Editing an antibody Fv against the DNA/RNA-binding protein Alba

The target, Alba: MAEETTEKGTAKEKRRNDENTIFVGNKPPMSYVLAIVTQFNTSGSDEVVIKARGRAISRAVDAAEITRNRFVTDADVKNINISTESMTNEEGRTSNVSSIEICLTTKKKGK

The starting Fv: VH: EVTLKESGPALVKPTQTLTLTCTFSGFSLSDWTIQVGWIRQPPGKALEWLANIDFDDKKYYNPSLKNRLTISKDTSKNQVVLTMTNMDPVDTATYYCARLEDGDFDVWGQGTMVTVSS VL: DIQMTQSPSSLSASVGDRVTITCLASEDIYRFLAWYQQKPGKAPKLLIYAASTLQSGVPSRFSGSGSGTDYTLTISSLQPEDFATYYCQQGINKLITFGGGTKVEIK

In silico complex, binder last:
Amino acid sequence: MAEETTEKGTAKEKRRNDENTIFVGNKPPMSYVLAIVTQFNTSGSDEVVIKARGRAISRAVDAAEITRNRFVTDADVKNINISTESMTNEEGRTSNVSSIEICLTTKKKGK
Amino acid sequence: EVTLKESGPALVKPTQTLTLTCTFSGFSLSDWTIQVGWIRQPPGKALEWLANIDFDDKKYYNPSLKNRLTISKDTSKNQVVLTMTNMDPVDTATYYCARLEDGDFDVWGQGTMVTVSS
Amino acid sequence: DIQMTQSPSSLSASVGDRVTITCLASEDIYRFLAWYQQKPGKAPKLLIYAASTLQSGVPSRFSGSGSGTDYTLTISSLQPEDFATYYCQQGINKLITFGGGTKVEIK
Repeated sequence: MAEETTEKGTAKEKRRNDENTIFVGNKPPMSYVLAIVTQFNTSGSDEVVIKARGRAISRAVDAAEITRNRFVTDADVKNINISTESMTNEEGRTSNVSSIEICLTTKKKGK
Repeated sequence: EVTLKESGPALVKPTQTLTLTCTFSGFSLSDWTIQVGWIRQPPGKALEWLANIDFDDKKYYNPSLKNRLTISKDTSKNQVVLTMTNMDPVDTATYYCARLEDGDFDVWGQGTMVTVSS
Repeated sequence: DIQMTQSPSSLSASVGDRVTITCLASEDIYRFLAWYQQKPGKAPKLLIYAASTLQSGVPSRFSGSGSGTDYTLTISSLQPEDFATYYCQQGINKLITFGGGTKVEIK
């Protein structure tokens, strides 16, 4: 990922790599647990990223913890990043909101 | 209150390009879990999904129609636009725009009927 | 991609009847299944998401169940306002597929 983006500089075709990312919204935590587990099973990836902002942060933490304690028990938290993001509402006004990024990884990598 | 409204021509001739606009209010397409999509329904027939666009301008198209479809958004106007090329009488349908939240279309527009004929 | 087969295509029932509608996916959709109700001349309305979770404001006589490829919508006691067409929908791989619909008619 990082290797390709640093080589090209400004490729307009380059998008954020969200293929293994679960964005947490307003549904119950188990909906996001299901999405995380499905991502591990269908993508073949060792890594799933969970992102949330505002009120959804608590749900994202719940989803991550339920996943690794009950469904993907060989998963660990690789890292957690927090940041501030700008949101523009429908009226064009901007506000800042807290966000979280939780990276879950499995220890079972092909050797 | 979340609303979506479709606008565009009621009548299109075969081979022409259809352009439909969805104007929405009560939500922002900057929300990570929100998409806006288009679904059509020929008279008396089933729903058919056409396309979605998300907060990051990622676009998803019905594979059987993707060479005829283009979806775009104008966040400054709260609009999503669908373009469908080479219209045919079989494309006569009611066209809906709807908000997708985490994989489910939870709010729909009222739909706009598009007739394709000579 | 994923095909959704909905059955029956239509049924006739009386007020108070228990009604069951089936949706089969061509592959595992991991309970990413929604049910919609559509009355004539109106847009569809979301009833159930995640296979079994009722949308806010939906009466408890509606219920959903299933896993893997097999999903069911049940109306425990049909009411006059429930005469409509029902659709299932999946979106597991971000490509949306609807079932063919089930028209529920008054007997």

VH covers a strand surface around target F23, R53 and E85 and brings acidic residues to target K27, while VL rests on the helix bearing target L34, A35 and T38. Numbering is sequential along each chain. All structures and binding outcomes here are computed predictions, not measurements. Each step edits the parent, the best design so far.

Step 1. VH S28 hydrogen-bonds to the backbone of target T88, and VH D104 forms a salt bridge with target K27. Is VH S28N with VH D104W beneficial, detrimental or neutral?

Result: Strongly detrimental, as modelled. No reliable pose emerges, and the parent stays. Tryptophan cannot keep the salt bridge, a plausible cost, though either edit could be responsible.

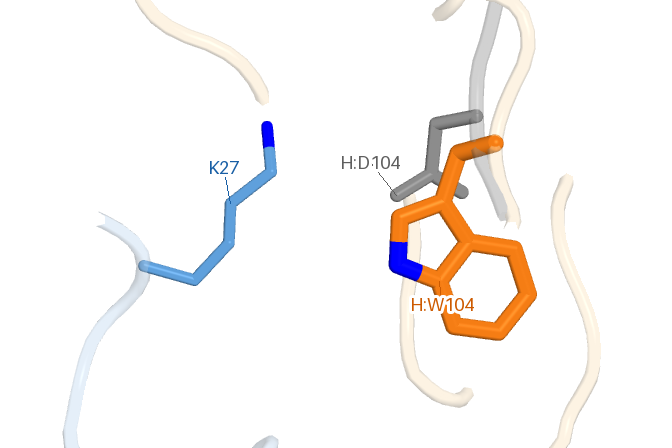
VH D104W beside target K27, with the old side chain gray, the new one orange and the target's residues blue. Each close-up shows one of several predicted models, with close polar atoms joined by dashes; the description keeps to bonds found in a majority of the models.

Step 2. VH W32 lies against target F23, K51, A52, R53 and E85, and VH F55 also meets target F23. Gain, loss or no change from VH W32Y with VH F55W?

Result: A predicted gain, and both edits carry forward. Both rings still meet target F23, and the tyrosine hydrogen-bonds to target E85, suggesting that its hydroxyl suits this patch's charged rim. Contacts with target N89 and E90 appear, while VH D102 loses a backbone bond to target K27 and VL I92 leaves target T38.

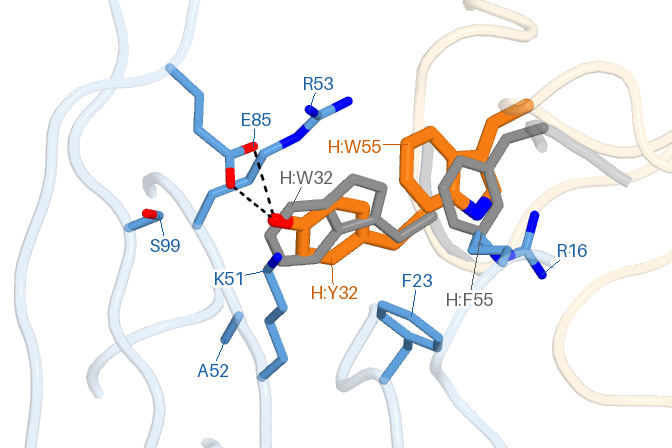
VH W32Y and F55W with target F23, R53 and E85.

Step 3. VH S28 touches target T88 and N89, and VL F32 rests on target L34, A35 and T38. How would VH S28D with VL F32M change engagement?

Result: It weakens predicted engagement, so the parent stays. The aspartate finds no lasting contact, methionine misses target L34, and VH S30 loses its bond to target T88. A flexible chain may cover the helix less well than a ring.

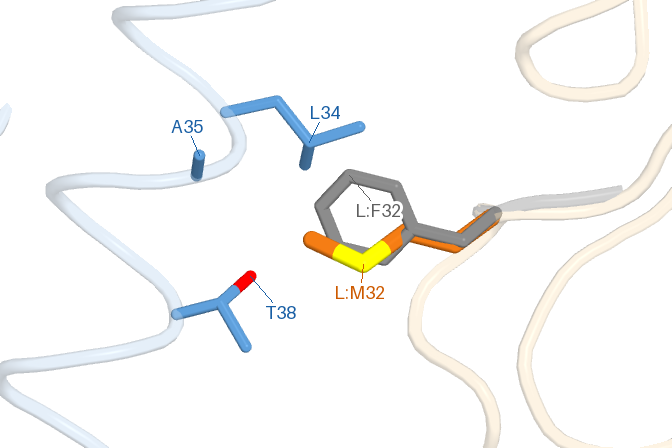
VL F32M with target L34, A35 and T38.

Step 4. VH Y32 bonds to target E85, while VH D54 has no stable target contact. What does VH Y32W with VH D54N do to the strength of the complex?

Result: Weakens it in the model, and both are dropped. Tryptophan covers the same patch without the hydrogen bond, and asparagine gains nothing. This points to the tyrosine hydroxyl, without isolating it.

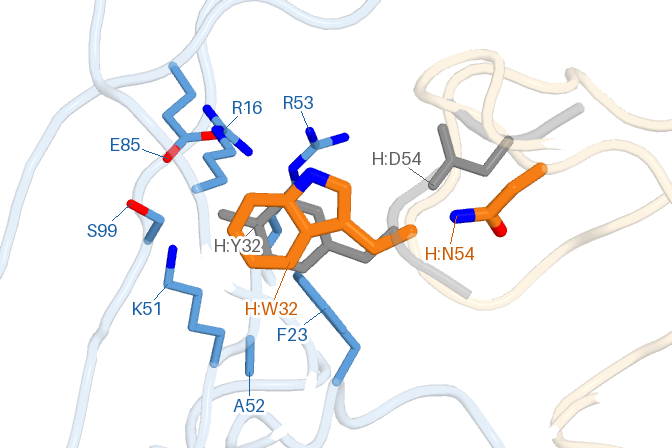
VH Y32W and D54N with target R16, F23 and E85.

Step 5. VH D102 lies against target K27 and hydrogen-bonds to target Y32, and VL Y30 covers target T38 and T42. Should VH D102K with VL Y30R be considered a gain-of-binding variant?

Result: No, predicted binding falls sharply, leaving no dependable pose. The parent stays. Lysine beside target K27 may be repelled, and the helix may also miss its aromatic partner.

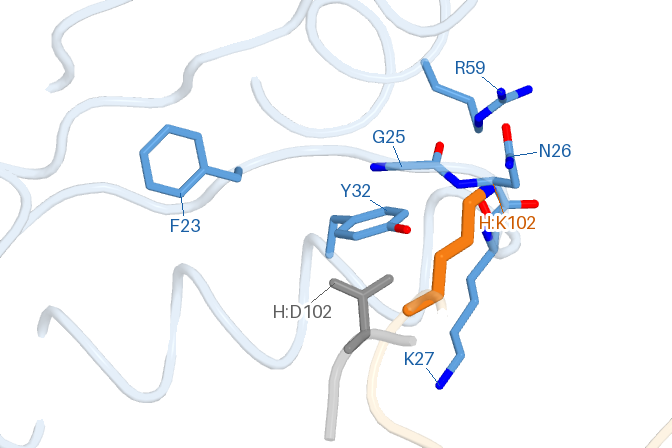
VH D102K laid onto the parent's pose, near target K27 and Y32.

Step 6. VH F27 grazes target E90, and VH Y60 makes no lasting target contact. Choose one label for VH F27L with VH Y60F: beneficial, detrimental or neutral?

Result: Detrimental by a wide predicted margin, and neither is kept. The pose becomes uncertain, which the old contacts do not explain. These residues might support the binder's loop shapes.

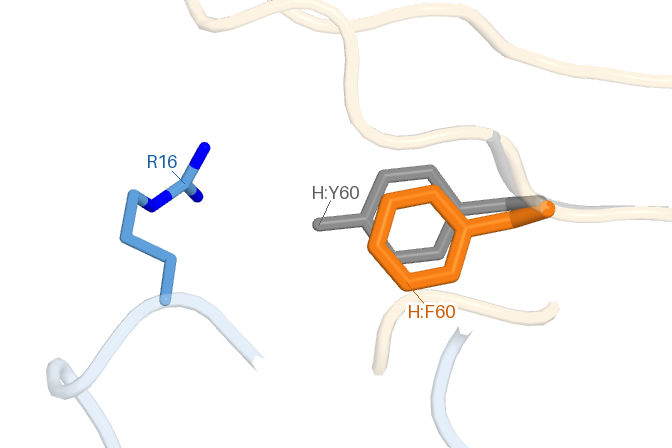
VH Y60F laid onto the parent's pose, with target R16.

Step 7. VH S30 touches target M87 and bonds to target R53 and T88, while VH Y32 fills the patch around target F23. Gain, loss or no change from VH S30F with VH Y32H?

Result: A large predicted loss, with no trustworthy pose, so the parent stays. Histidine may be too small and polar to replace tyrosine, though the serine is lost at the same time.

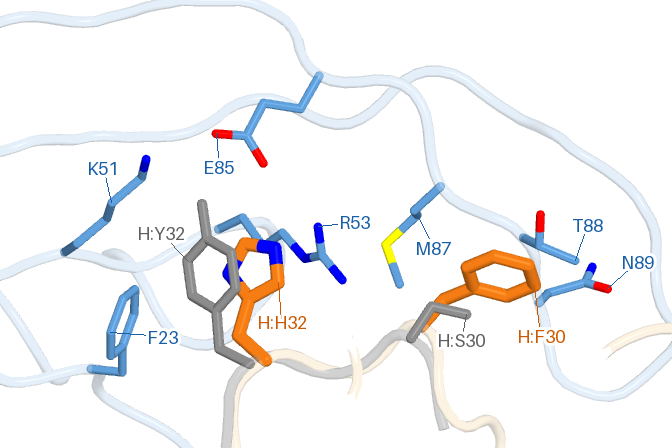
VH S30F and Y32H on the parent's pose, with target F23, E85 and T88.

Step 8. VH S30 bonds to the backbone of target T88, and VH E101 bonds to target N26 and K27. How would VH S30Y with VH E101D change engagement?

Result: It leaves predicted engagement about unchanged, and the parent stays. In a shifted pose, tyrosine lies against target M87 and T88, and aspartate against target K27. Packing may offset lost hydrogen bonds, including those to target N26 and Y32. A ring can evidently fit at VH 30, casting more suspicion on the histidine in step 7.

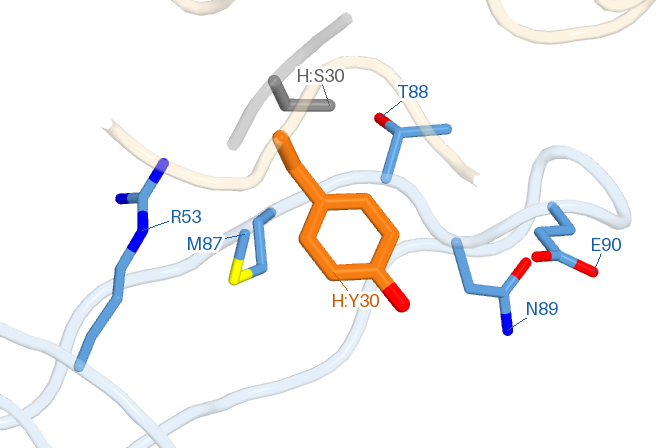
VH S30Y with target R53, M87 and T88.

Step 9. VH F27 only brushes target E90, whereas VH Y32 contacts target F23, K51, A52, R53 and E85. What does VH F27L with VH Y32H do to the strength of the complex?

Result: Greatly weakens it in the model, and neither is kept. No convincing pose forms. Each edit has already appeared in a large loss, so their effects remain entangled.

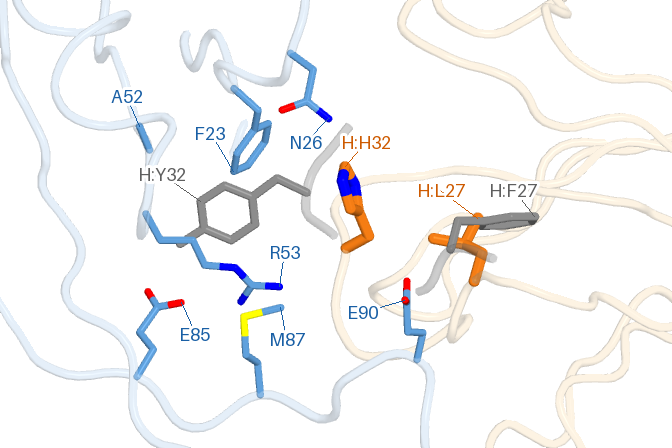
VH F27L and Y32H on the parent's pose, with target F23, E85 and E90.

Step 10. VH D31 skims target R53 and M87, and VH G103 has no regular target partner. Should VH D31E with VH G103Y be considered a gain-of-binding variant?

Result: Yes, it gains predicted binding and becomes the parent. The longer glutamate settles against target M87, while tyrosine only grazes target A35. VH D102 gains a salt bridge with target K27, so some benefit may be indirect, despite VH K58 approaching the like-charged target R16.

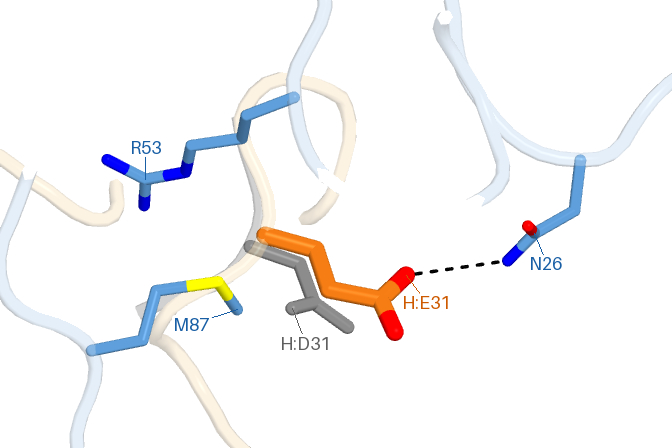
VH D31E with target N26, R53 and M87.

Step 11. VL F32 sits on target L34, A35 and T38, while VL N93 holds no target contact. Is VL F32Y with VL N93Y beneficial, detrimental or neutral?

Result: Detrimental, as computed, so the parent stays. VL Y32 adds a bond to the backbone of target A35, and VL Y93 reaches target K14 and R15. However, the pose shifts and VH W55 and D56 lose their packing against target R16, perhaps outweighing the additions.

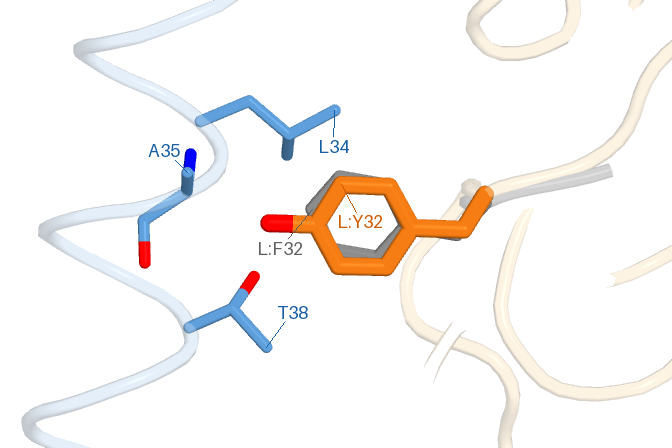
VL F32Y with target L34, A35 and T38.

Step 12. VH Y32 bonds to target E85, and VH D102 pairs with target K27 and bonds to target Y32. Gain, loss or no change from VH Y32F with VH D102L?

Result: A predicted loss, and both are dropped. The replacements still pack, with leucine also reaching target S31, but those polar bonds vanish. The pose moves, shedding contacts with target R16. Nonpolar packing alone seems a poor substitute.

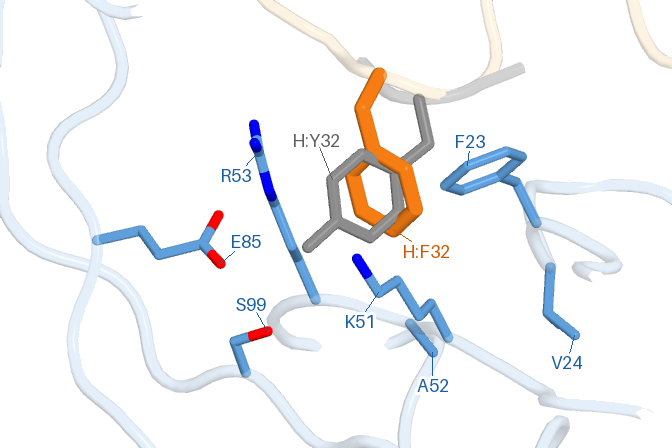
VH Y32F with target F23, R53 and E85.

Step 13. VH F27 now bonds through its backbone to target E90, and VH D56 forms a salt bridge with target R16. How would VH F27R with VH D56W change engagement?

Result: It severely weakens predicted engagement, and the parent stays. With no reliable pose, the lost charge pair and a disturbed loop around VH 27 are both possible causes.

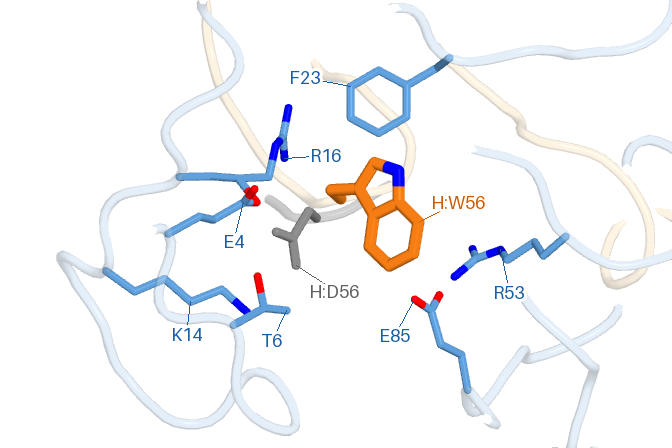
VH D56W laid onto the parent's pose, with target K14, R16 and F23.

Step 14. VH S30 engages target R53, M87 and T88, and VL F32 covers target L34, A35 and T38. What does VH S30K with VL F32R do to the strength of the complex?

Result: Weakens it greatly in the model, and neither is kept. Lysine retains only its backbone bond to target R53, arginine touches only target A35, and VH contacts with target R16 disappear. Long, charged side chains seem ill suited to these largely uncharged spots.

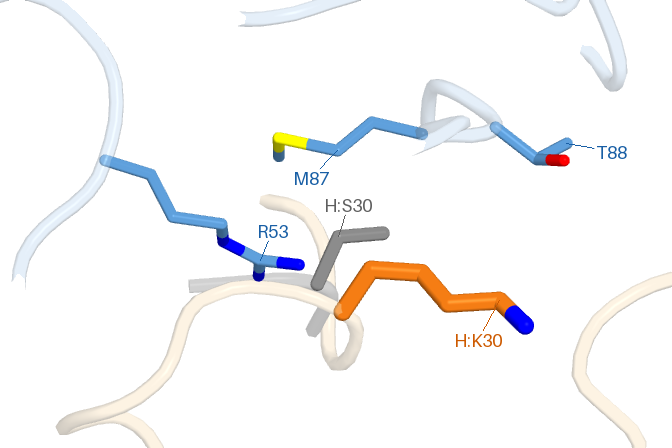
VH S30K with target R53, M87 and T88.

Step 15. Neither VL N93 nor VL K94 holds a stable target contact. Should VL N93Y with VL K94V be considered a gain-of-binding variant?

Result: Yes, predicted binding improves, and this becomes the parent. In a shifted pose, tyrosine lies against target E13 and R15, and valine against target K14. Backbone-to-backbone bonds join VL V94 to target K14 and VL I92 to target R16, although VH W55 and D56 let go of that arginine. Removing a lysine may ease the approach to this basic loop, and valine favors an extended backbone. Step 11 shows that VL N93Y does not ensure a gain.

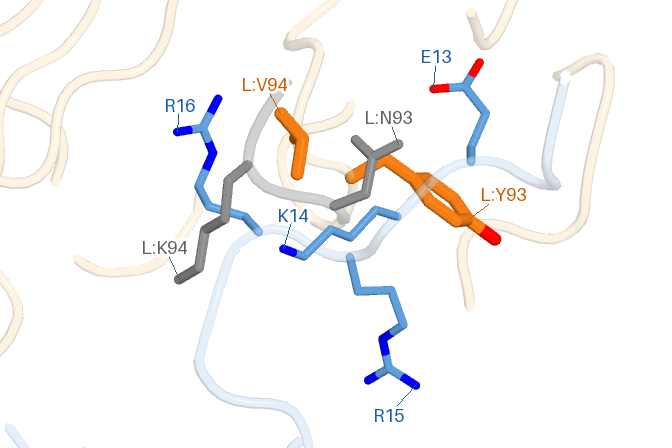
VL N93Y and K94V with target E13 to R16, the old binder laid onto the new pose.

Step 16. VH S28 contacts target T88 and N89, and VH Y32 now bonds to both target E85 and S99. Choose one label for VH S28D with VH Y32S: beneficial, detrimental or neutral?

Result: Heavily detrimental in the prediction, with no settled pose, so the parent stays. Serine probably cannot fill the ring's space, and VH S28D also accompanies the loss in step 3.

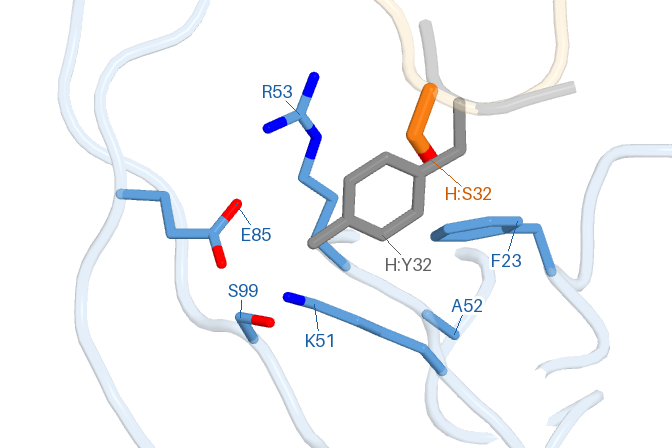
VH Y32S on the parent's pose, with target F23, E85 and S99.

Step 17. VH F27 lightly touches target E90, and VH Y32 lies on target F23 while bonding to target E85 and S99. Gain, loss or no change from VH F27W with VH Y32F?

Result: A predicted loss, and both are dropped. Phenylalanine keeps the packing without the bonds, tryptophan finds no lasting contact, and VH S28 and S30 lose their bonds to target T88. The missing hydroxyl and a nudged loop may both contribute.

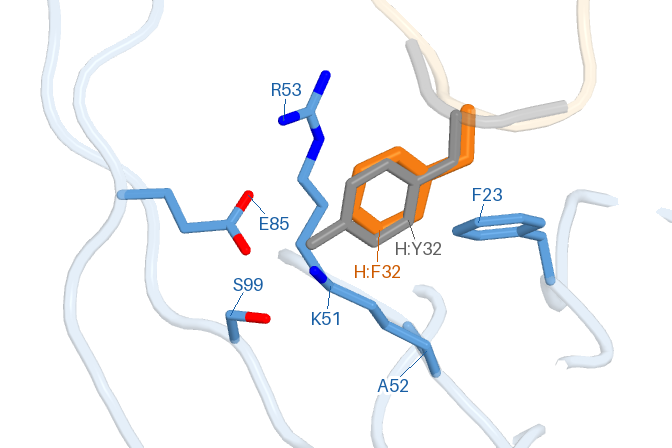
VH Y32F with target F23, E85 and S99.

Step 18. VH Y32 occupies the patch around target F23, and VH T33 fits against target F23, V24 and G25. How would VH Y32Q with VH T33Y change engagement?

Result: It sharply weakens predicted engagement, leaving no credible pose, and the parent stays. Glutamine lacks the flat aromatic face, while tyrosine may crowd the threonine's niche.

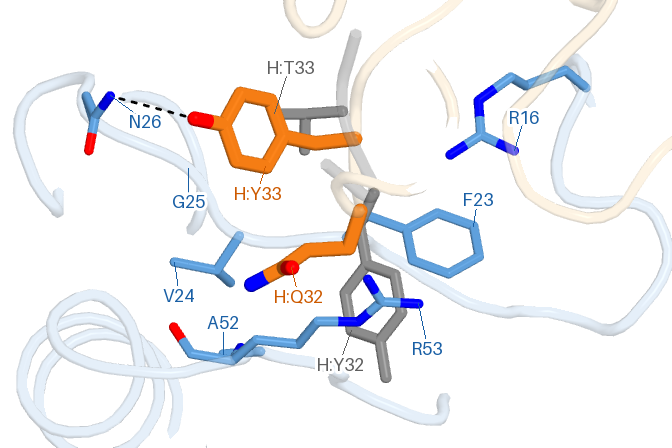
VH Y32Q and T33Y with target F23, V24 and G25.

The best design comes from step 15 and is predicted to bind far better than the start. It carries VH D31E, W32Y, F55W and G103Y, plus VL N93Y and K94V.

Its sequence: VH: EVTLKESGPALVKPTQTLTLTCTFSGFSLSEYTIQVGWIRQPPGKALEWLANIDWDDKKYYNPSLKNRLTISKDTSKNQVVLTMTNMDPVDTATYYCARLEDYDFDVWGQGTMVTVSS VL: DIQMTQSPSSLSASVGDRVTITCLASEDIYRFLAWYQQKPGKAPKLLIYAASTLQSGVPSRFSGSGSGTDYTLTISSLQPEDFATYYCQQGIYVLITFGGGTKVEIK

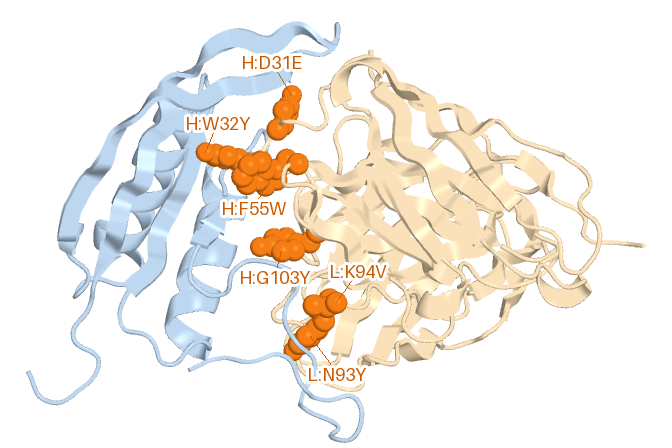
The whole final complex, with the target pale blue, the binder pale orange and side chains changed from the start as orange spheres.

The predictions favor tyrosine at VH 32, its ring against target F23 and K51 to R53 and its hydroxyl toward target E85 and S99. Around it they favor small polar residues at VH 28 and 33, glutamate at VH 31 and an aromatic at VH 55. Serine at VH 30 bonds to target T88, though tyrosine is tolerated in one pairing. Acidic VH 102 and 104 complement target K27, aromatic VL Y30 and F32 cover the helix, and uncharged VL Y93 and V94 line the target loop from E13 to R16.

Since the edits come in pairs, individual preferences remain inferences. The predictions argue against removing the ring or hydroxyl at VH 32, giving up the acids near target K27, and placing positive charge at VH 30, VH 102, VL 30 or VL 32. They also favor keeping VH F27, since every variant that replaces it fares worse despite its slight contact with the target.